Scientist: Which surface of the target, the cyclic-di-AMP phosphodiesterase GdpP, does this nanobody cover? Here are the sequences, each numbered straight along its chain rather than by an antibody scheme.

Target: MKRIFTDDLKVYLMRAEIIKAAQVKNGIAVAKCPPNIEDTVLTAQAADELLNITGIQASFVIVKMDGDAYISGRSLGDINVQVILESLGGGGHMTMAGAKLKSMSLDEATDRLNDAIDKYLREGEK

Starting binder: QVQLQESGGGLVQAGGSLRLSCAASGNISSIDLMGWYRQAPGKEREFVASITSVGRTNYADSVKGRFTISRDNAKNTVYLQMNSLKPEDTAVYYCAVFIINFRRENVATEYWGQGTQVTVSS

Backbone model:
Amino acid sequence: MKRIFTDDLKVYLMRAEIIKAAQVKNGIAVAKCPPNIEDTVLTAQAADELLNITGIQASFVIVKMDGDAYISGRSLGDINVQVILESLGGGGHMTMAGAKLKSMSLDEATDRLNDAIDKYLREGEK
Amino acid sequence: QVQLQESGGGLVQAGGSLRLSCAASGNISSIDLMGWYRQAPGKEREFVASITSVGRTNYADSVKGRFTISRDNAKNTVYLQMNSLKPEDTAVYYCAVFIINFRRENVATEYWGQGTQVTVSS
């Protein structure tokens, strides 16, 4: 068992802040990291934890780090996060994927992600 | 890099059980998703089950209720408990690890085991 209390309390609370920032549409959660967070491991953990919430089928968490935007995507299996993030130059697996958006602001990356999600939902399987 | 060592395959009668194990070594702290896939002769490789580092599981419909995936994070080992086995479960079973590493240009990488044969006789 990886004990969550062997982690820094600060890390635990930062993950909670990311989860609180999530906006949910059509069973898909999108969360922008608060500006004080520059940690891609936290984004992956938060994305996975969002799937524990009833009604969420897929999650995306976005962080800005060193001038680039990074997206972590997770899915319960019905939404293909690989297809969504590949359209942004990323990759991965149907239930776990990531993308790096070079020299892009957090807001621009979020807009690009929302556009990719909307396109997926219009064209994809349900 | 990540190295995968599978074990636990074999021959079993229909209705029987097997437990597969796969131990991962190498860059242990970055393994978020571990899973099992299978490939029967003449068929495409198909998903069986996956588990995240926090214990979230996903199963193919064909194995739900019969197979259980579990993970020991301290040992970086994933298990597949296969109960109520059917001849249709006969396949080579592959362990897989999926890693997202943003420090690389190719942010997504996957590692596969060599496979272990499971044969279910009628």

Colleague: It covers a helix face running from target T40 to N52, along with strands and loops around Y70 to G77 and G91 to K102. Every structure and every effect on binding here comes from computation, not experiment. Each variant is made from the best design so far and compared with it.

Scientist: How does the binder change I100Y alter the interaction?

Colleague: The predicted interaction is greatly diminished. I100, in CDR3, rests against target A97, whereas the tyrosine variant has no reliable pose. The ring may be too bulky for that space.

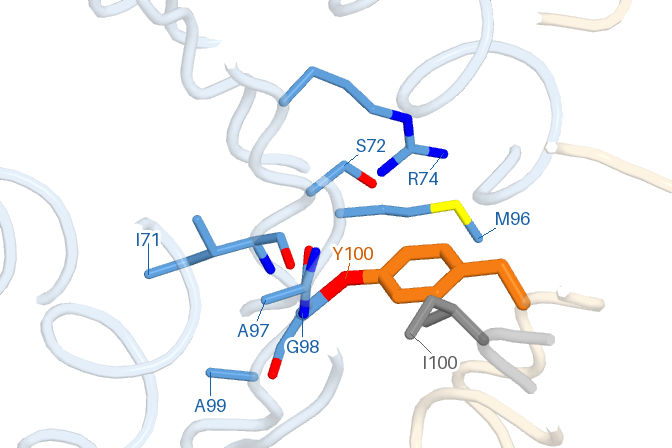
I100Y beside target M96, A97 and G98, with the old side chain gray, the new one orange and target residues blue. Here and below, any dashes link polar atoms that lie close in one sampled model; some don't hold up in repeat predictions, and the text doesn't count them.

Scientist: Does binding get worse or better with D32N, L33F and E105V together?

Colleague: Much worse, by the prediction. In CDR1, D32 and L33 lie against target M96, and L33 also meets target H93. In CDR3, E105 forms a salt bridge with target K102, which valine cannot make. The variant cannot be placed with confidence, and no single change can be blamed.

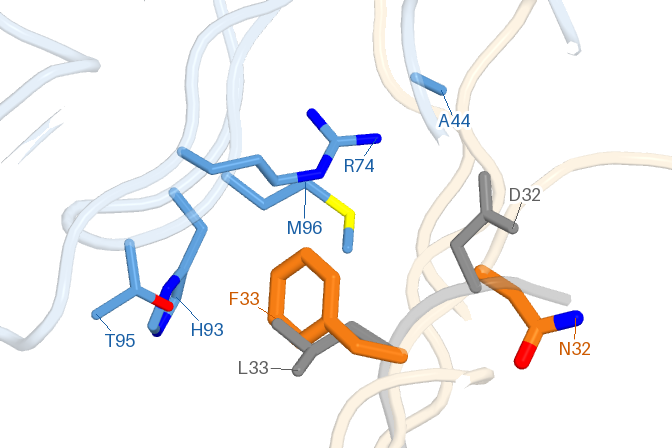
L33F and D32N laid onto the earlier pose, near target R74, H93 and M96.

Scientist: Up, down or flat: where does binding go with F98T, F102Q and V107E?

Colleague: Far down, as modelled. In CDR3, F98 contacts target H93, F102 nestles among target T40, Y70, G98 and A99, and V107 only grazes the surface. No convincing pose remains, perhaps because the polar replacements give up so much hydrophobic packing.

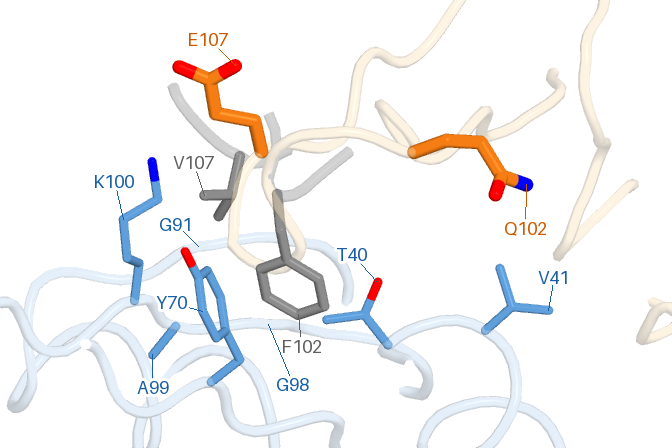
F102Q and V107E laid onto the earlier pose, near target T40, Y70, G98 and K100.

Scientist: With A108L, does the binder become less sticky?

Colleague: Yes, it is predicted to be less sticky. The methyl of A108, in CDR3, sits against target G91. The leucine variant's placement is uncertain, but such a close approach to the target backbone may leave little spare room.

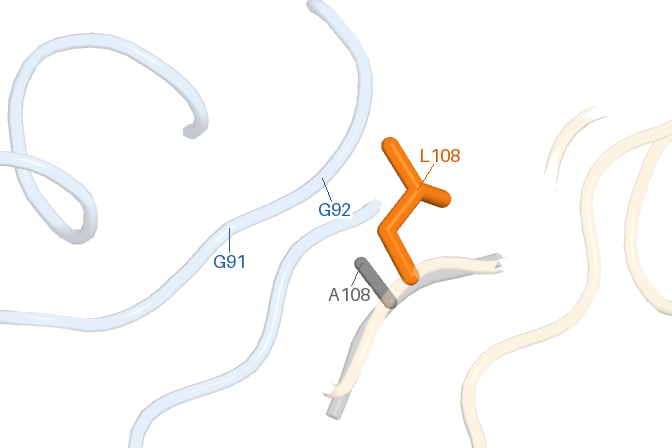
A108L beside target G91 and G92.

Scientist: Does I100V impair binding?

Colleague: Yes, computed binding is impaired. Valine keeps the branching of isoleucine but is one carbon shorter, so it may reach target A97 less well. There is no dependable pose to check that against.

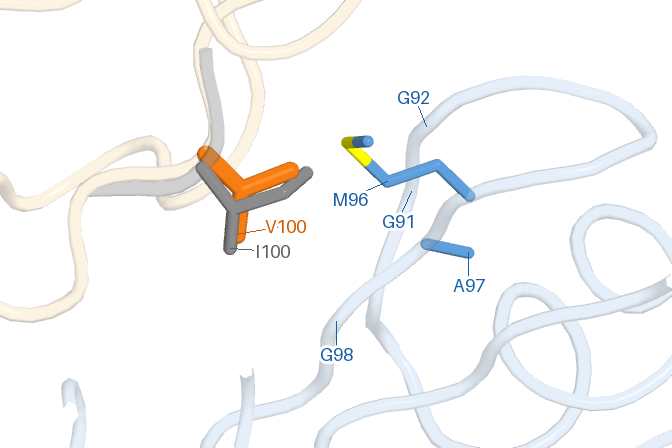
I100V with target M96, A97 and G98.

Scientist: Is R56H a gain or a loss?

Colleague: Seemingly a loss, going by the prediction. R56, in CDR2, forms a salt bridge with target D48, hydrogen bonds to that residue's backbone and to target N52, and leans on target L51. The variant's pose is unresolved, but a shorter, mostly neutral histidine would probably struggle to do all that.

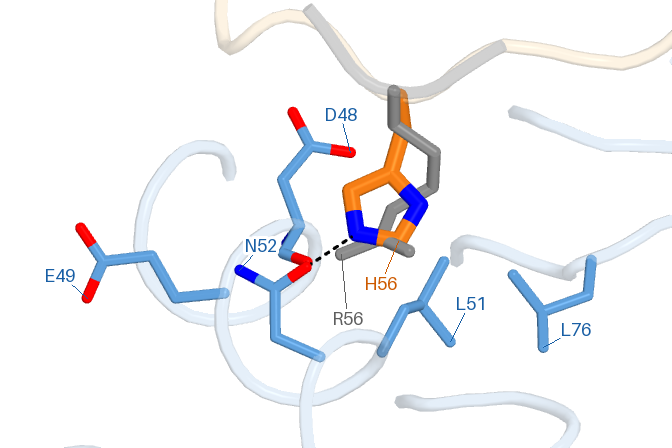
R56H facing target D48, L51 and N52.

Scientist: What does N58Y do to the interaction?

Colleague: The predicted interaction is greatly enhanced. N58, in CDR2, hydrogen bonds to the backbone of target L76. Tyrosine bonds to the backbone of target S75 instead and lies against target L76 and T95. It probably helps by adding ring packing while still offering a polar group to the backbone. This becomes the best design so far.

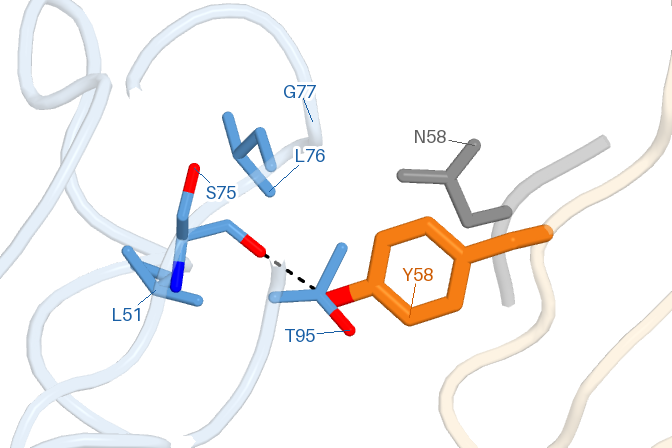
N58Y among target S75, L76 and T95.

Scientist: On that background, is binding better or worse with L33I, R56K and Y58F?

Colleague: Much worse is the expectation, with no trustworthy pose. Isoleucine reshapes the side chain that meets target H93 and M96. Lysine offers fewer hydrogen-bonding options toward target D48 and N52, and phenylalanine lacks the hydroxyl for bonding to target S75. Each change looks conservative, yet any could contribute.

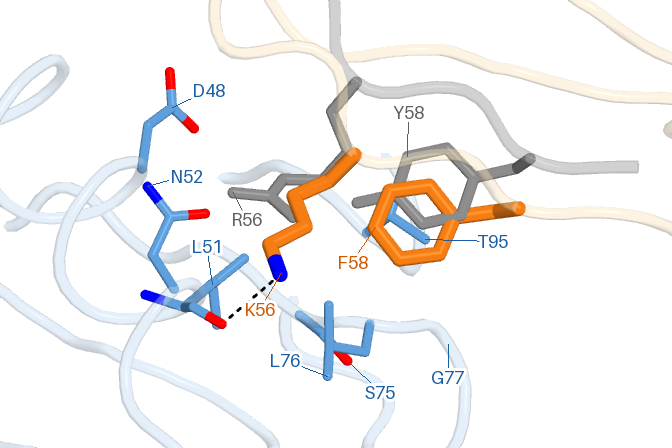
Y58F and R56K with target D48, N52, S75 and L76.

Scientist: Is binding up, down or flat with D32N alone?

Colleague: Up, in the prediction. D32 packs against target M96, while asparagine only brushes it. Elsewhere, binder I100 gains contact with target M96 and G98, and binder I31 with target A44, although binder T52 loses target M96. Removing the charge may let the loops settle better on this largely nonpolar patch. D32N is carried forward with N58Y, showing that a change from a losing combination can help separately.

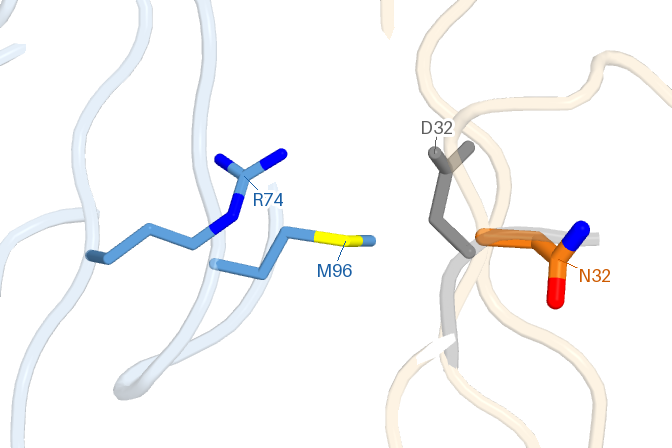
D32N beside target R74 and M96.

Scientist: Do I31F, V54A and G55E make the binder less sticky?

Colleague: Yes, far less sticky, as computed. In CDR1, F31 keeps isoleucine's contacts with target V41 and A44 and adds target T40. In CDR2, A54 loses most of valine's contact with target D48, and position 55 has no steady partner before or after. Lost packing or an acid near target D48 could be responsible, but the changes are not separated.

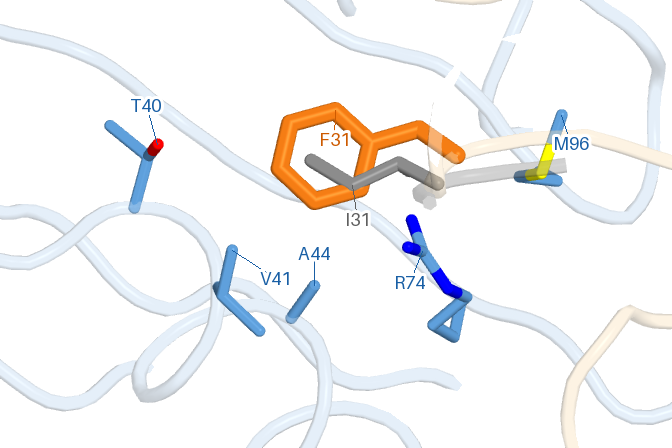
I31F with target T40, V41 and A44.

Scientist: Is binding impaired by S30A, L33F and R56E?

Colleague: Yes, predicted binding is severely impaired, and no clear pose emerges. S30, in CDR1, only skims target V41, while L33 rests on target H93 and M96. R56E puts a negative charge where arginine pairs with target D48, so repulsion is plausible, though the other changes may matter too.

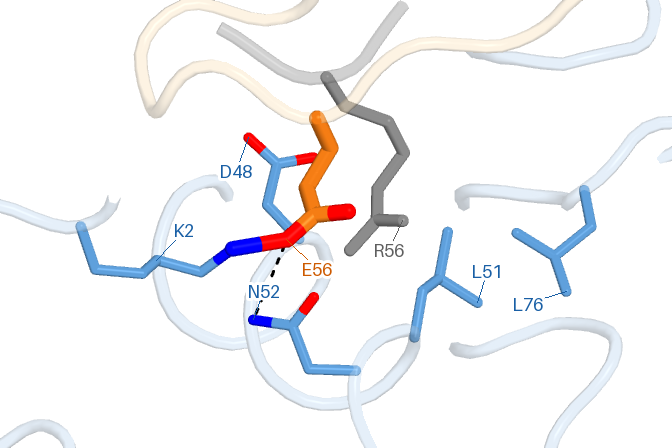
R56E near target D48, L51 and N52.

Scientist: Would you call S30Y a gain or a loss?

Colleague: A large loss, according to the model. Serine makes only glancing contact with target V41, and the tyrosine variant cannot be positioned reliably. The contacts don't explain a drop this big.

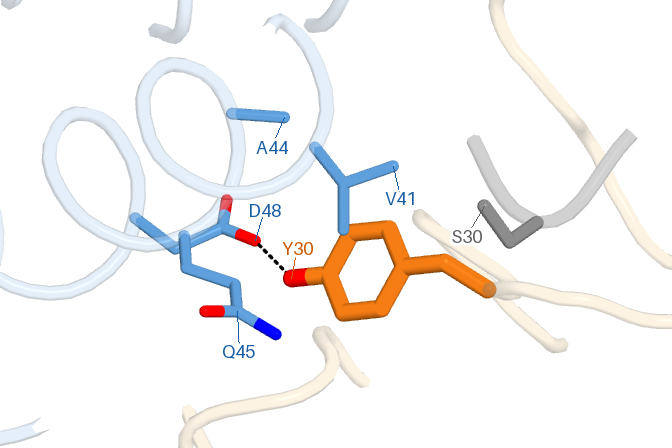
S30Y near target V41, A44 and Q45.

Scientist: How do G55R, R56K and Y58H alter the interaction?

Colleague: The modelled interaction is sharply diminished. R55, like the glycine, finds no lasting partner. K56 keeps target L51 and N52 but loses target L76 and D48, salt bridge included. H58 bonds to the backbone of target L76 rather than S75 and touches target G77 and T95. Binder I100 also loses target M96. Blame is hard to divide, but keeping the positive charge at 56 does not preserve arginine's network here.

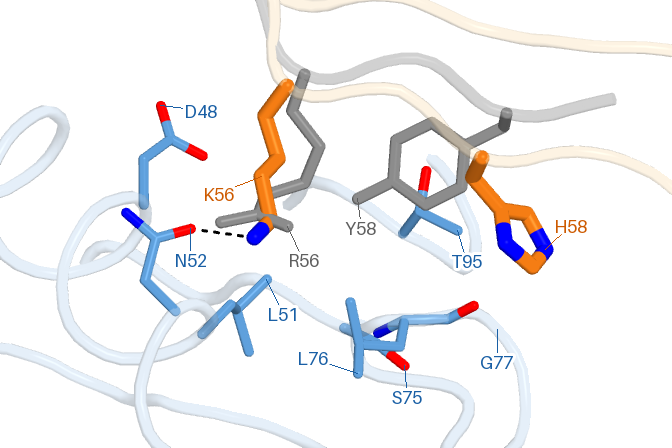
R56K and Y58H with target D48, N52, L76 and T95.

Scientist: Does I100P make binding worse or better?

Colleague: Much worse, in the computed comparison. I100 lies across target M96, A97 and G98, whereas proline meets target A44, with the binder in a different pose. Proline restricts the backbone and has less reach, so it may both reshape CDR3 and give up that packing.

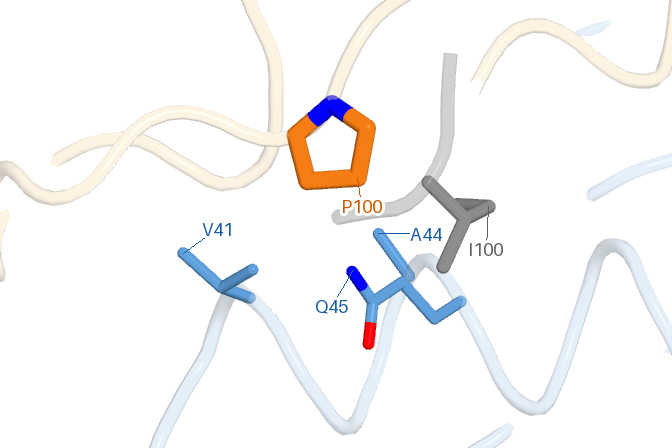
I100P with the old binder laid onto the new pose, near target V41, A44 and Q45.

Scientist: Up, down or flat for A108T?

Colleague: Predicted binding goes far down. Alanine contacts target G91, and threonine contacts both G91 and G92, so the contacts alone don't account for it. Taken with the leucine result, it suggests that this spot prefers a very small side chain.

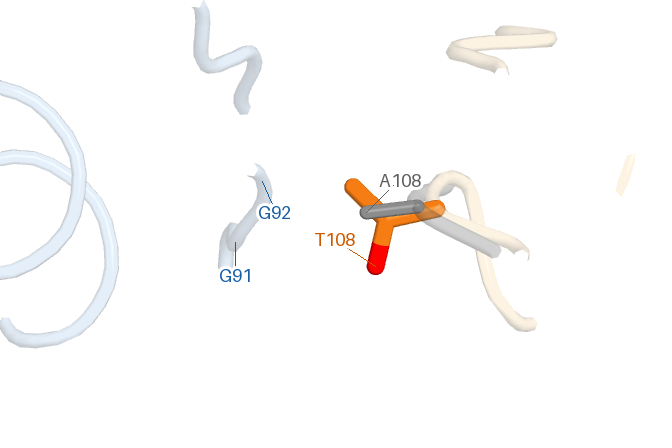
A108T beside target G91 and G92.

Scientist: Is the binder less sticky with S30N, I100R and F102E?

Colleague: Yes, it is expected to be far less sticky, and its pose is undetermined. S30 hardly engages the target, but I100 and F102 together cover target M96 through A99. Burying charges there would probably be costly, although no change is isolated.

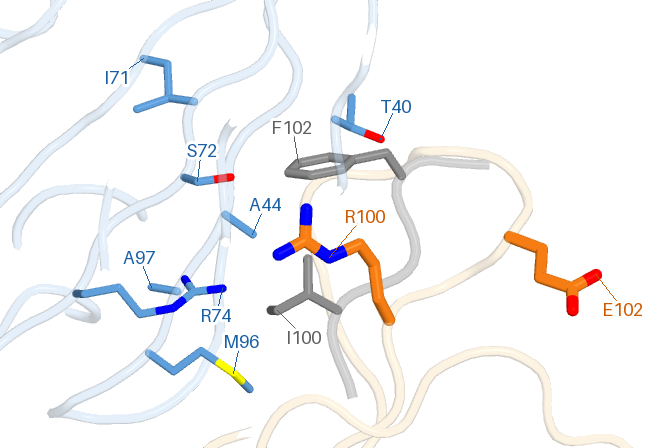
F102E and I100R laid onto the earlier pose, near target T40, R74, M96 and A97.

Scientist: Does F98V impair binding?

Colleague: Yes, modelled binding is heavily impaired. The ring of binder F98 lies against target H93, and the valine variant yields no credible pose. Valine is hydrophobic too, but it probably lacks the reach and flat face that suit a histidine ring.

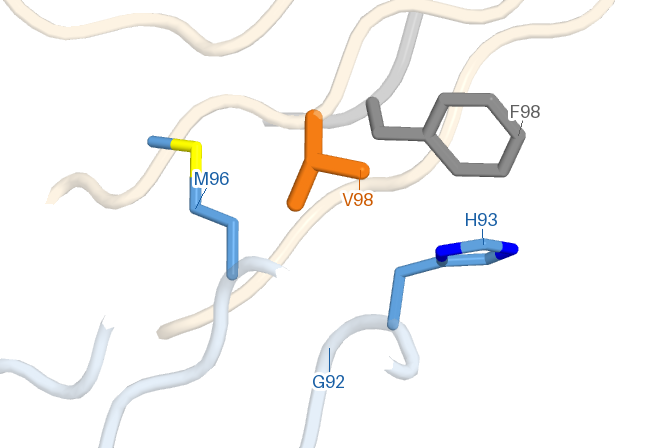
F98V with target G92, H93 and M96.

Scientist: Are S30Y, I31A and S53Q together a gain or a loss?

Colleague: A predicted gain, and all three are kept. S30 grazes target V41 and S53, in CDR2, grazes target R3, while neither replacement holds a steady contact. A31 trades isoleucine's packing against target V41 and A44 for light touches on target A44, R74 and M96. These contacts don't explain the gain. Since S30Y alone fares badly, its effect seems to depend on the accompanying changes.

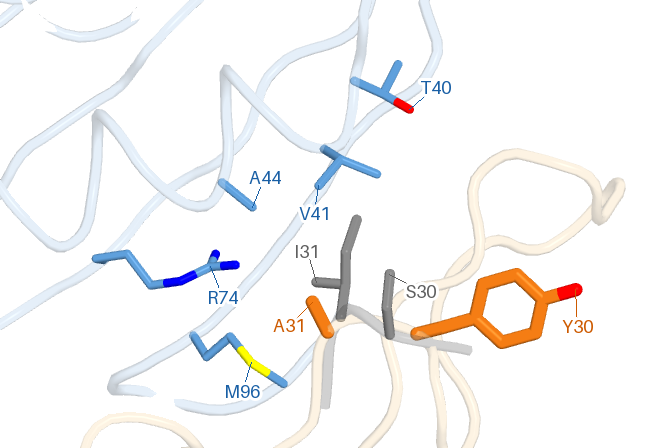
I31A and S30Y near target V41, A44, R74 and M96.

Scientist: Which design is best overall?

Colleague: The one carrying S30Y, I31A, D32N, S53Q and N58Y. It is predicted to bind far better than the start, with a confidently modelled interface.

Final binder: QVQLQESGGGLVQAGGSLRLSCAASGNISYANLMGWYRQAPGKEREFVASITQVGRTYYADSVKGRFTISRDNAKNTVYLQMNSLKPEDTAVYYCAVFIINFRRENVATEYWGQGTQVTVSS

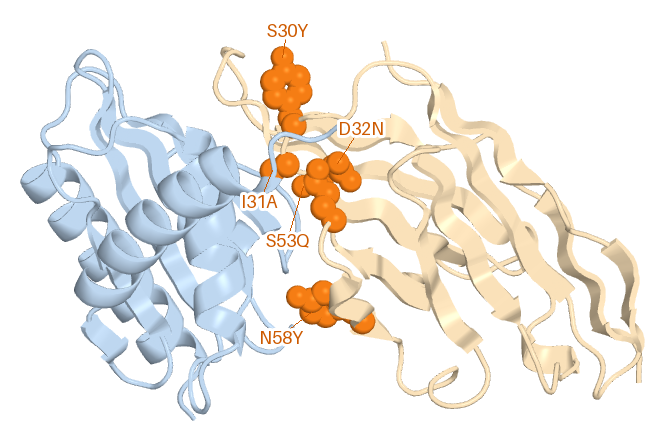
The whole final complex, with the target pale blue, the binder pale orange and side chains that differ from the start as orange spheres.

Scientist: So what does this target want from a binder?

Colleague: In CDR2, the predictions favor arginine at 56, reaching target D48 and N52, and tyrosine at 58, bonding to the backbone of target S75 while covering L76 and T95. In CDR3, they favor an aromatic ring at 98 against target H93, isoleucine at 100 across target M96 to G98, and a small alanine at 108 against target G91. In CDR1, neutral asparagine is preferred to aspartate at 32.

Binder L33 and F102 supply more packing and E105 pairs with target K102, though these are only changed in combinations. Framework Y37 hydrogen bonds to target H93 and is never varied.

The predictions argue against resizing or stiffening position 100, shrinking 98, enlarging 108 or replacing R56, and, less directly, against putting polar or charged side chains into the hydrophobic contacts of CDR3.